Interviewer: What is the target, and where does the binder sit?

Designer: It is bacterial 6-carboxy-5,6,7,8-tetrahydropterin synthase. A 64-residue minibinder lies across a histidine-rich patch of strands and loops. Every structure and binding effect here is computed rather than measured.

Interviewer: The target sequence is: MFKITVQKNFSASHIIRGYPGECGRLHGHNWKVKVVVKTEKLDRYGMAIDFKEISEILNDIIEKVDHYHLNDIPPFDKEQPTAENIAKFFYDEVKQRLSGREGVEIDFVEIWETEKYSAIYQEL

The starting binder, our current lead, is: RPRRVSRRLRERAARVFREQLGVPLEVFLGVETEEELEVLAGVALRKKYGPAGPDRDPRALLAQ

Structure prediction before any mutation:
């Protein structure tokens, strides 16, 4: 089993609707997204997948959210834009883009809201 | 640690963004760090000029 990690940052604002504490006010963060994909086999160059390919996938997803207010972006117009749900959003988007690739699967997504706190989404 | 924003800088940023971009003062009331201030400024610029507009440097606006 081989695993490949790609990390990128994006900037976005969010609000946790109806929450009585600080999260219920508008906040901006520099988010970090970590995507881990896994494979059983390497190609003829000894690679699981080209880092550039995963990076391009992640860039396309980031363009949807970077410098936006997350609450305006589906599914966060209906779901709370928590680190947990943002992790699931990135997971589902990467999984969809990898669905045509044989032998390469997403493992998990980790979202850092700050440098100290993160949430992970993974499927068994 | 992120650099903290002074009350004076926060109030100046809120005034500049209200006057120049029409952003409500409430957007900046709870801002504690320069990093958060830059993020919120960038979101406001993106909303004003859209994805096809030139990327404005929020740090340049905050330095006015």
């Amino acid at each position: 089993m081989f695993k490949i990690t790609v990390q990128k940052n994006f900037s976005a604002s969010h609000i946790i609707r109806g929450y009585p504490g600080e999260c219920g006010r508008l906040h901006g963060h520099n988010w970090k997204v970590k995507v881990v994909v896994k494979t059983e086999k390497l190609d003829r160059y000894g690679m699981a997948i080209d880092f550039k390919e995963i990076s391009e996938i992640l860039n396309d997803i980031i363009e949807k959210v970077d410098h936006y207010h997350l609450n305006d972006i589906p599914p966060f117009d209906k779901e709370q834009p928590t680190a947990e749900n943002i992790a699931k959003f990135f997971y589902d988007e990467v999984k969809q883009r990898l669905s045509g690739r044989e032998g390469v699967e997403i493992d998990f997504v980790e979202i850092w809201e700050t440098e100290k706190y993160s949430a992970i989404y993974q499927e068994l | 640690r992120p650099r903290r924003v002074s009350r004076r800088l926060r109030e100046r940023a809120a005034r500049v963004f209200r006057e120049q971009l029409g952003v409500p003062l409430e957007v900046f009331l709870g801002v504690e760090t320069e990093e958060e201030l830059e993020v919120l400024a960038g979101v406001a610029l993106r909303k004003k000029y859209g994805p096809a507009g030139p990327d404005r440097d929020p740090r340049a606006l905050l330095a006015q």

What happens with Val39Met, Leu40Lys and Arg46Glu, in the binder's third helix?

Designer: Val39 rests against target Ser11, Ala12, Gly28 and His29, and Leu40 against target Leu26 and Gly28. Arg46 hydrogen-bonds to the target's Asp66 backbone and touches His67 and Tyr68. Predicted affinity falls sharply. The mutant has no reliable placement, and the three effects cannot be separated here.

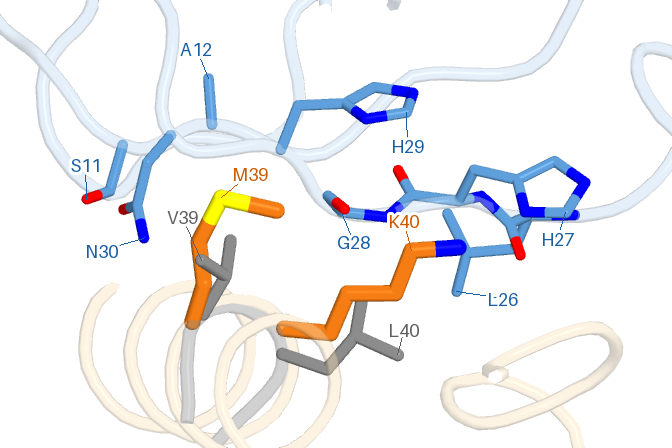
Val39Met and Leu40Lys overlaid on the lead's pose, with old side chains gray, new ones orange and target residues, including Leu26 and Gly28, blue. Dashes in these pictures mark polar contacts in a single prediction; the text goes by what most predictions agree on, which may be fewer bonds.

Interviewer: And Glu36His, Val43Phe and Arg46Glu, along that helix?

Designer: Glu36 hydrogen-bonds to target His27 and the Gly28 backbone. Val43 meets target Ala12, His67, Tyr68 and His69, partly sharing Arg46's patch. Predicted binding is greatly reduced, with no dependable pose. Lost hydrogen bonds or crowding by phenylalanine could contribute.

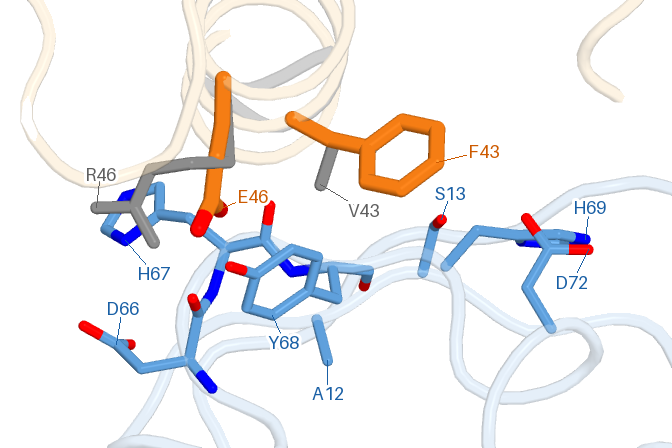
Val43Phe and Arg46Glu overlaid on the lead's pose near target Asp66, His67 and Tyr68.

Interviewer: What about Leu40Lys alone?

Designer: Replacing the leucine beside target Leu26 and Gly28 has a strongly negative predicted effect. No convincing complex emerges, probably because this nonpolar contact accommodates a charge poorly.

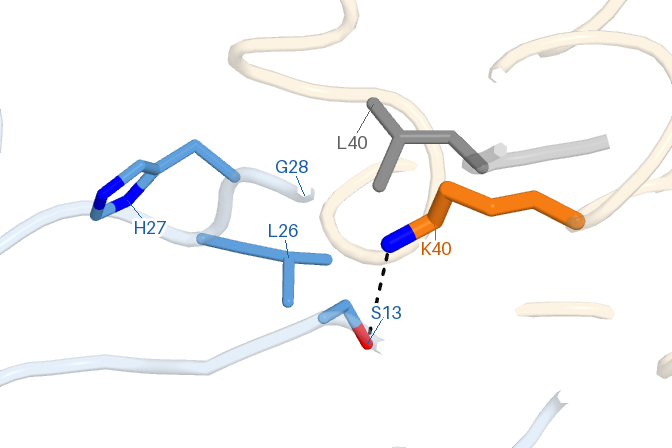
Leu40Lys beside target Leu26 and Gly28.

Interviewer: And Val43Ala?

Designer: The valine sits between target Ala12 and the His67 loop. With alanine, predicted affinity falls steeply and the placement becomes uncertain. A lone methyl group may leave that space underfilled.

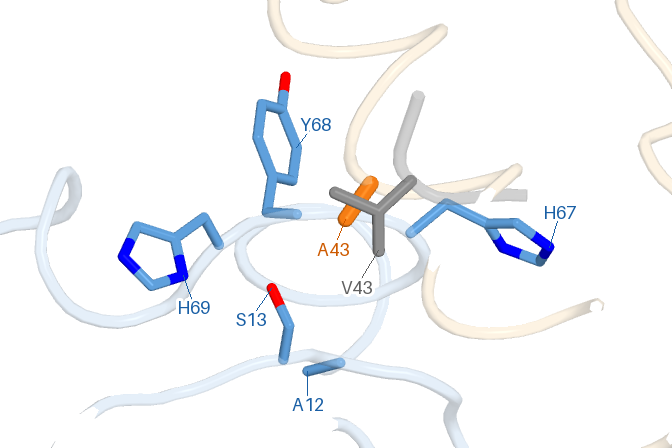
Val43Ala beside target Ala12, His67, Tyr68 and His69.

Interviewer: How do Val27Glu, Glu36His and Val39Lys fare?

Designer: Binder Val27, in the second helix, touches target Leu26, while Glu36 and Val39 meet the target's Gly28 strand. This mutant is less likely to bind, by the model. Its pose is unresolved, but putting charges at nonpolar contacts is a plausible cost.

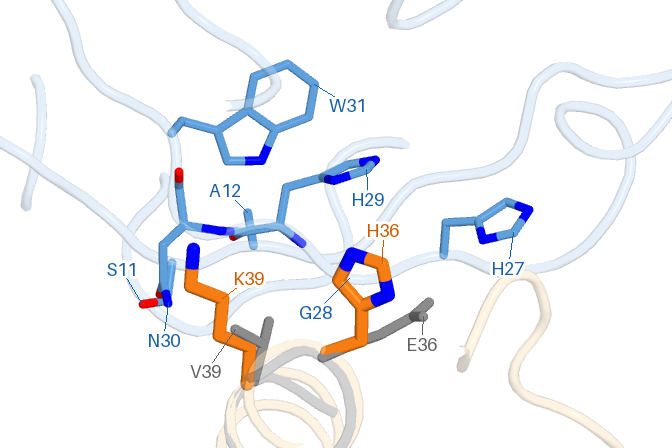
Val39Lys and Glu36His overlaid on the lead's pose near target His27, Gly28 and His29.

Interviewer: What of Glu36Thr, Val39Tyr and Pro51Ile?

Designer: The first two positions face the target's strands, and Pro51, in a binder loop, grazes target Tyr68. Predicted binding is much reduced, without a trustworthy pose. Tyrosine may be too large, though its effect is not isolated.

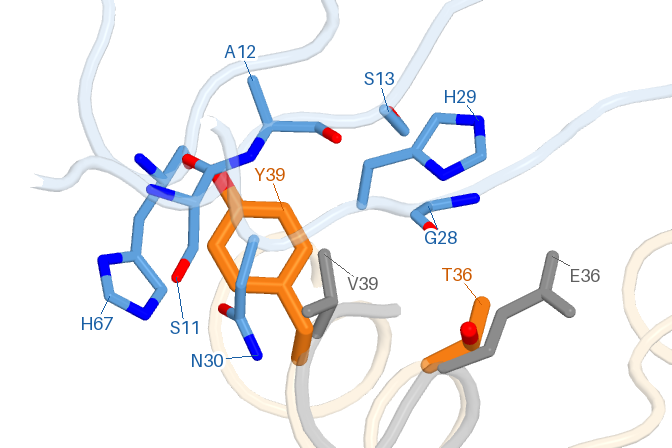
Val39Tyr and Glu36Thr overlaid on the lead's pose near target Ala12 and Gly28.

Interviewer: Suppose Val39Tyr comes with Val43Ala and Arg46Ile?

Designer: The original residues span the target's strands and His67 loop. The predicted effect is strongly negative, and no clear arrangement emerges. Val43Ala was damaging alone, so it could be enough to explain this.

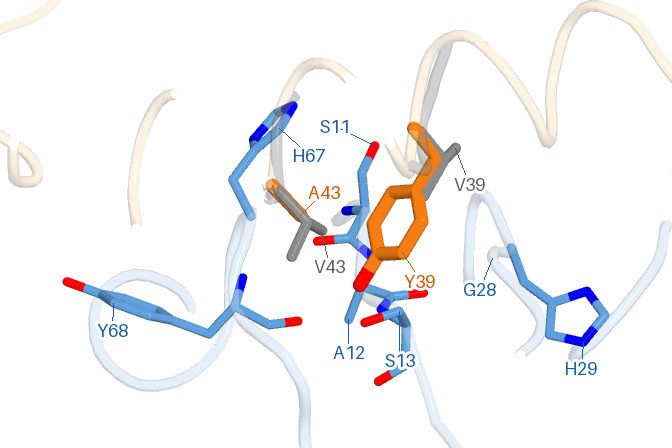
Val39Tyr and Val43Ala overlaid on the lead's pose near target Ala12, His29 and His67.

Interviewer: And Leu9Val, Val39Thr and Leu45Phe?

Designer: Binder Leu9, in the first helix, and Leu45, in the third, have no persistent target contact, whereas Val39 lies on the strands. Predicted affinity falls, leaving the pose uncertain. Threonine's hydroxyl may suit that spot poorly, or the other substitutions may disturb the binder's fold.

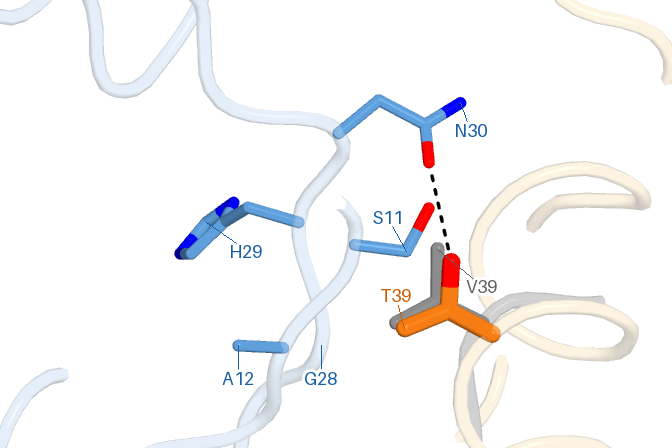
Val39Thr beside target Ser11, Ala12, Gly28 and His29.

Interviewer: What do Gly30Lys, Glu35Gln and Leu40Val do?

Designer: The binder's loop residue Gly30 brushes target Arg25. In the third helix, Glu35 hydrogen-bonds to target Asn30, and Leu40 touches target Leu26. Predicted binding is reduced. Without a reliable pose, valine's shorter reach is only one possible cause.

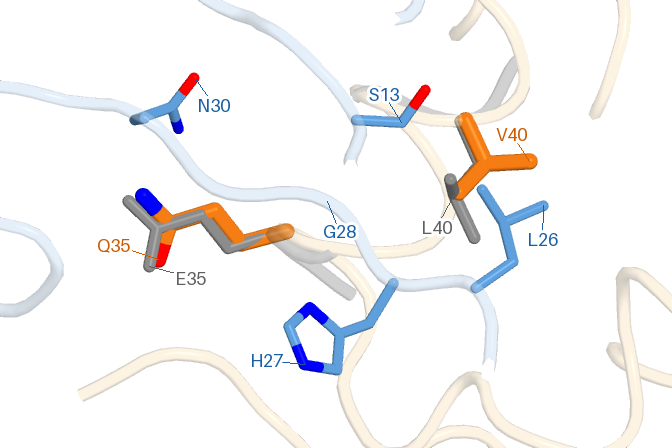
Leu40Val and Glu35Gln beside target Leu26, Gly28 and Asn30.

Interviewer: How about Glu35Arg by itself?

Designer: This replaces the partner of target Asn30, and the mutant is far less likely to bind, by the model. No settled pose remains. Arginine reverses the charge and cannot accept hydrogen bonds as glutamate does, and either could matter.

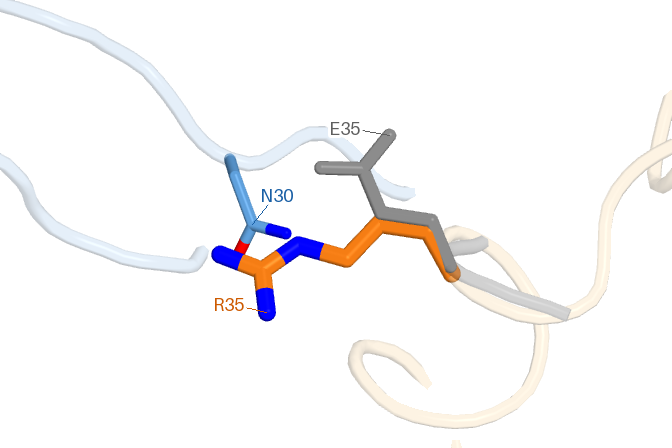
Glu35Arg overlaid on the lead's pose near target Asn30.

Interviewer: And Glu36Thr alone?

Designer: The glutamate bonds to target His27 and the Gly28 backbone. Predicted affinity falls, and the placement is doubtful. Threonine is probably too short to reach the same partners.

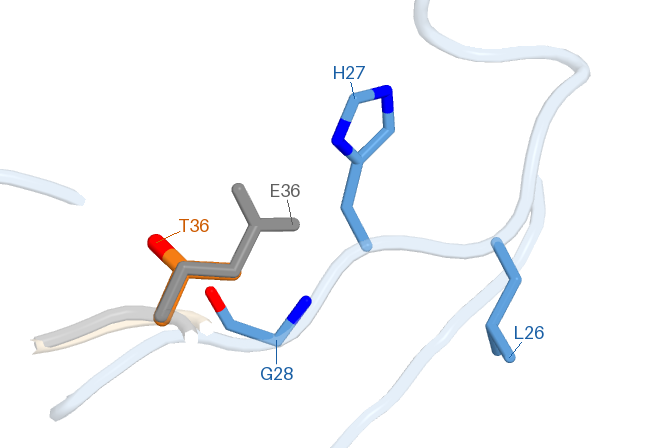
Glu36Thr overlaid on the lead's pose near target His27 and Gly28.

Interviewer: What happens with Arg46Asn?

Designer: Arginine engages the target's Asp66 backbone, His67 and Tyr68. Predicted binding is essentially unchanged, so the current lead stays. Asparagine touches target His67 and hydrogen-bonds to its backbone, which may compensate for the lost contacts.

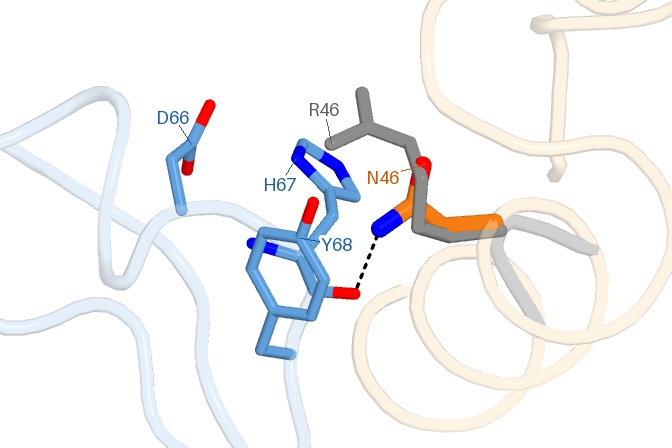
Arg46Asn beside target Asp66, His67 and Tyr68.

Interviewer: And Val39Ser, Gly42Lys and Arg46Ser?

Designer: Gly42, in the third helix, skims target His67, between Val39 on the target's strands and Arg46 on its loop. Predicted affinity falls a long way, with no credible pose. The serines may give up packing, while lysine may crowd the interface.

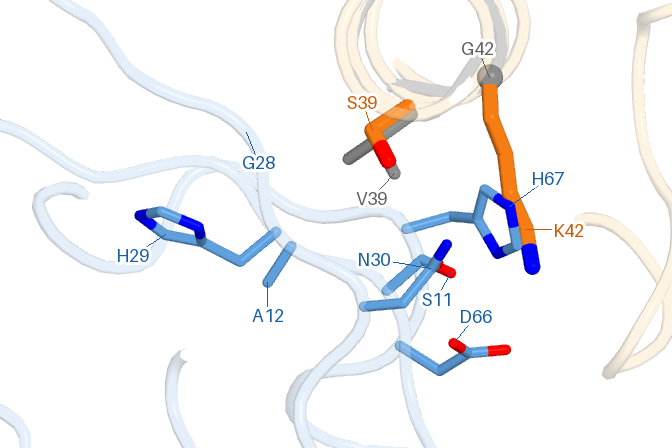
Val39Ser and Gly42Lys overlaid on the lead's pose near target Ala12, His29 and His67.

Interviewer: What about Asp55Tyr?

Designer: Asp55 sits in a binder loop with no lasting target contact. Predicted affinity rises, and this mutant becomes the current lead. The tyrosine lies against target His67, so its broad ring probably extends the interface.

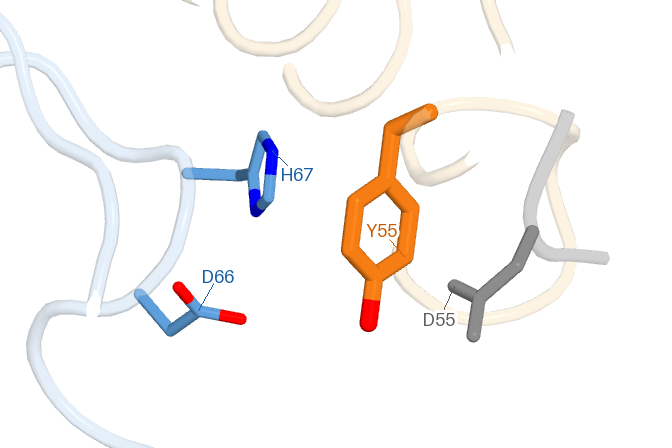
Asp55Tyr near target Asp66 and His67, with the earlier binder overlaid on the new pose.

Interviewer: With Tyr55 carried forward, what does Arg46Lys do?

Designer: In this lead, Arg46 keeps its earlier contacts and adds a salt bridge to target Glu63 and a hydrogen bond to target Tyr68. The predicted effect of lysine is negative. It retains the earlier contacts but loses both additions, perhaps because its amine cannot span partners as arginine's forked tip does.

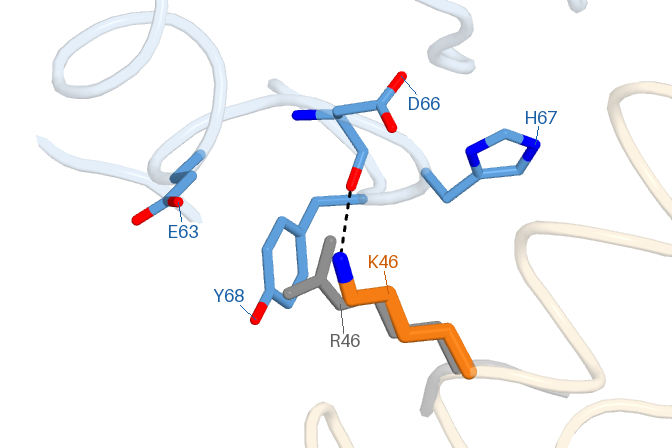
Arg46Lys beside target Glu63, Asp66, His67 and Tyr68.

Interviewer: And Gly30Pro?

Designer: The glycine only grazes target Arg25. Predicted binding is sharply reduced. Proline finds no stable contact, binder Val27 and Leu40 both leave target Leu26, and Leu40 also leaves target Gly28. Binder Phe28 meets Leu26 instead. A stiffer loop may shift the neighboring helices.

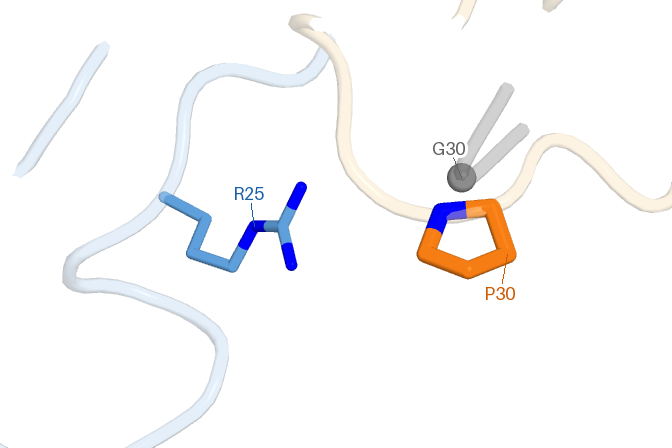
Gly30Pro near target Arg25.

Interviewer: What about Arg18His, Gly30Pro and Arg46Lys together?

Designer: Arg18, in the binder's first helix, has no regular target partner, Gly30 brushes target Arg25, and Arg46 reaches target Glu63 and the His67 loop. Predicted affinity rises greatly, and all three substitutions join Tyr55 in the current lead. Pro30 now rests against target Arg25, Lys46 makes the same contacts as when introduced alone, and His18 has no steady contact.

Two of these substitutions were unfavorable separately, and the contacts do not explain the reversal. His18 might alter how the binder accommodates proline, but no mutant tests it alone.

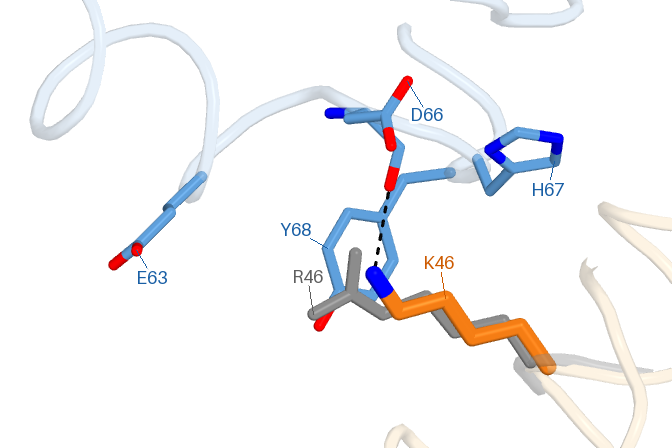
Arg46Lys in the combined mutant, beside target Glu63, Asp66, His67 and Tyr68.

Interviewer: From there, how do Val39Tyr, Leu40Asn and Val43Leu fare?

Designer: The old residues cover the target's strands, Leu26 and the His67 loop, respectively. The predicted effect is strongly negative. No dependable pose remains, suggesting that this nonpolar face is sensitive to shape or polarity.

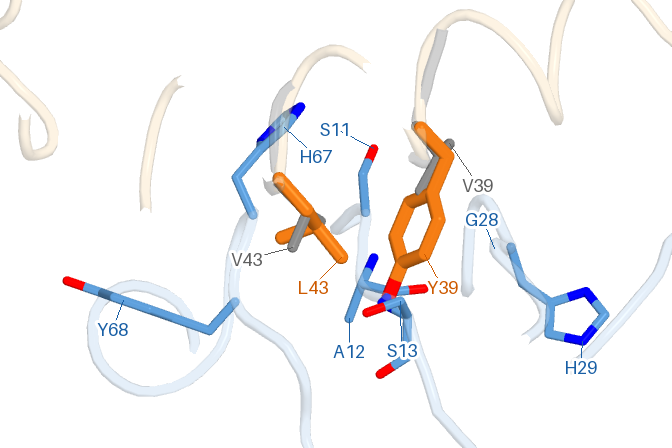
Val39Tyr and Val43Leu overlaid on the lead's pose near target Ala12, Gly28 and His67.

Interviewer: And Val27Ala, Glu36Arg and Val43Leu?

Designer: Val27 touches target Leu26, and Val43 the target's His67 loop. Glu36 now has a salt bridge to target Arg25 besides its hydrogen bonds. By the model, this mutant is much less likely to bind. Its placement is unclear, though repulsion between binder Arg36 and target Arg25 could contribute.

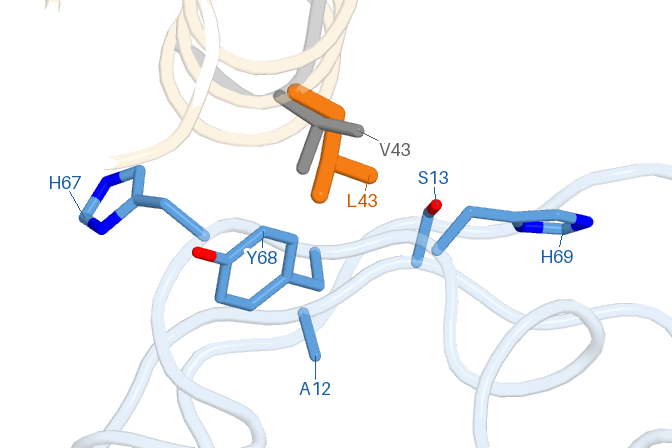
Val43Leu overlaid on the lead's pose near target His67, Tyr68 and His69.

Interviewer: Which design is best overall?

Designer: The one carrying Arg18His, Gly30Pro, Arg46Lys and Asp55Tyr. Its predicted binding is greatly improved over the start, and its interface is confidently modelled.

Its sequence is: RPRRVSRRLRERAARVFHEQLGVPLEVFLPVETEEELEVLAGVALKKKYGPAGPYRDPRALLAQ

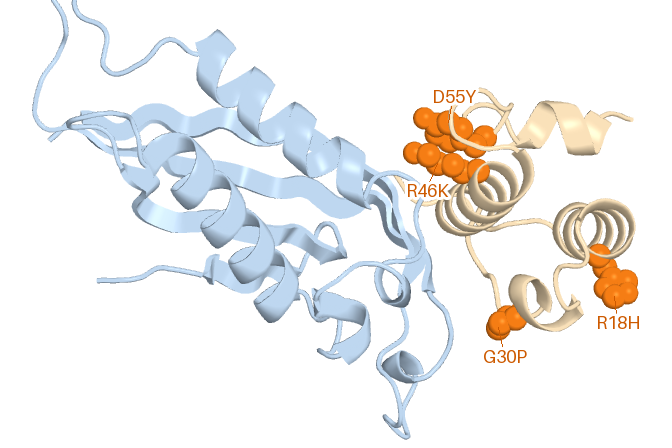
The final complex, with the target pale blue, the binder pale orange and side chains that differ from the start as orange spheres.

Interviewer: So what does this target want from a binder?

Designer: The predictions favor a helix with a closely fitted nonpolar face: Val39 on the target's strands, Val43 against its His67 loop, and Leu40 on its Leu26, joined by Val27 from the second helix. Beside these, they favor glutamates, with Glu35 bonding to target Asn30 and Glu36 to target Arg25, His27 and Gly28.

The target's His67 loop appears to suit an aromatic ring at binder position 55 and a side chain at 46 that can hydrogen-bond to its backbone. Binder Pro30 and Lys46 are favored only in combination, alongside His18.

The predictions argue against lysine at binder position 40, shrinking 43, reversing the charge at 35 and shortening 36. Bulky or polar replacements at 39 and larger ones at 43 also look unfavorable, though that evidence comes only from combined substitutions.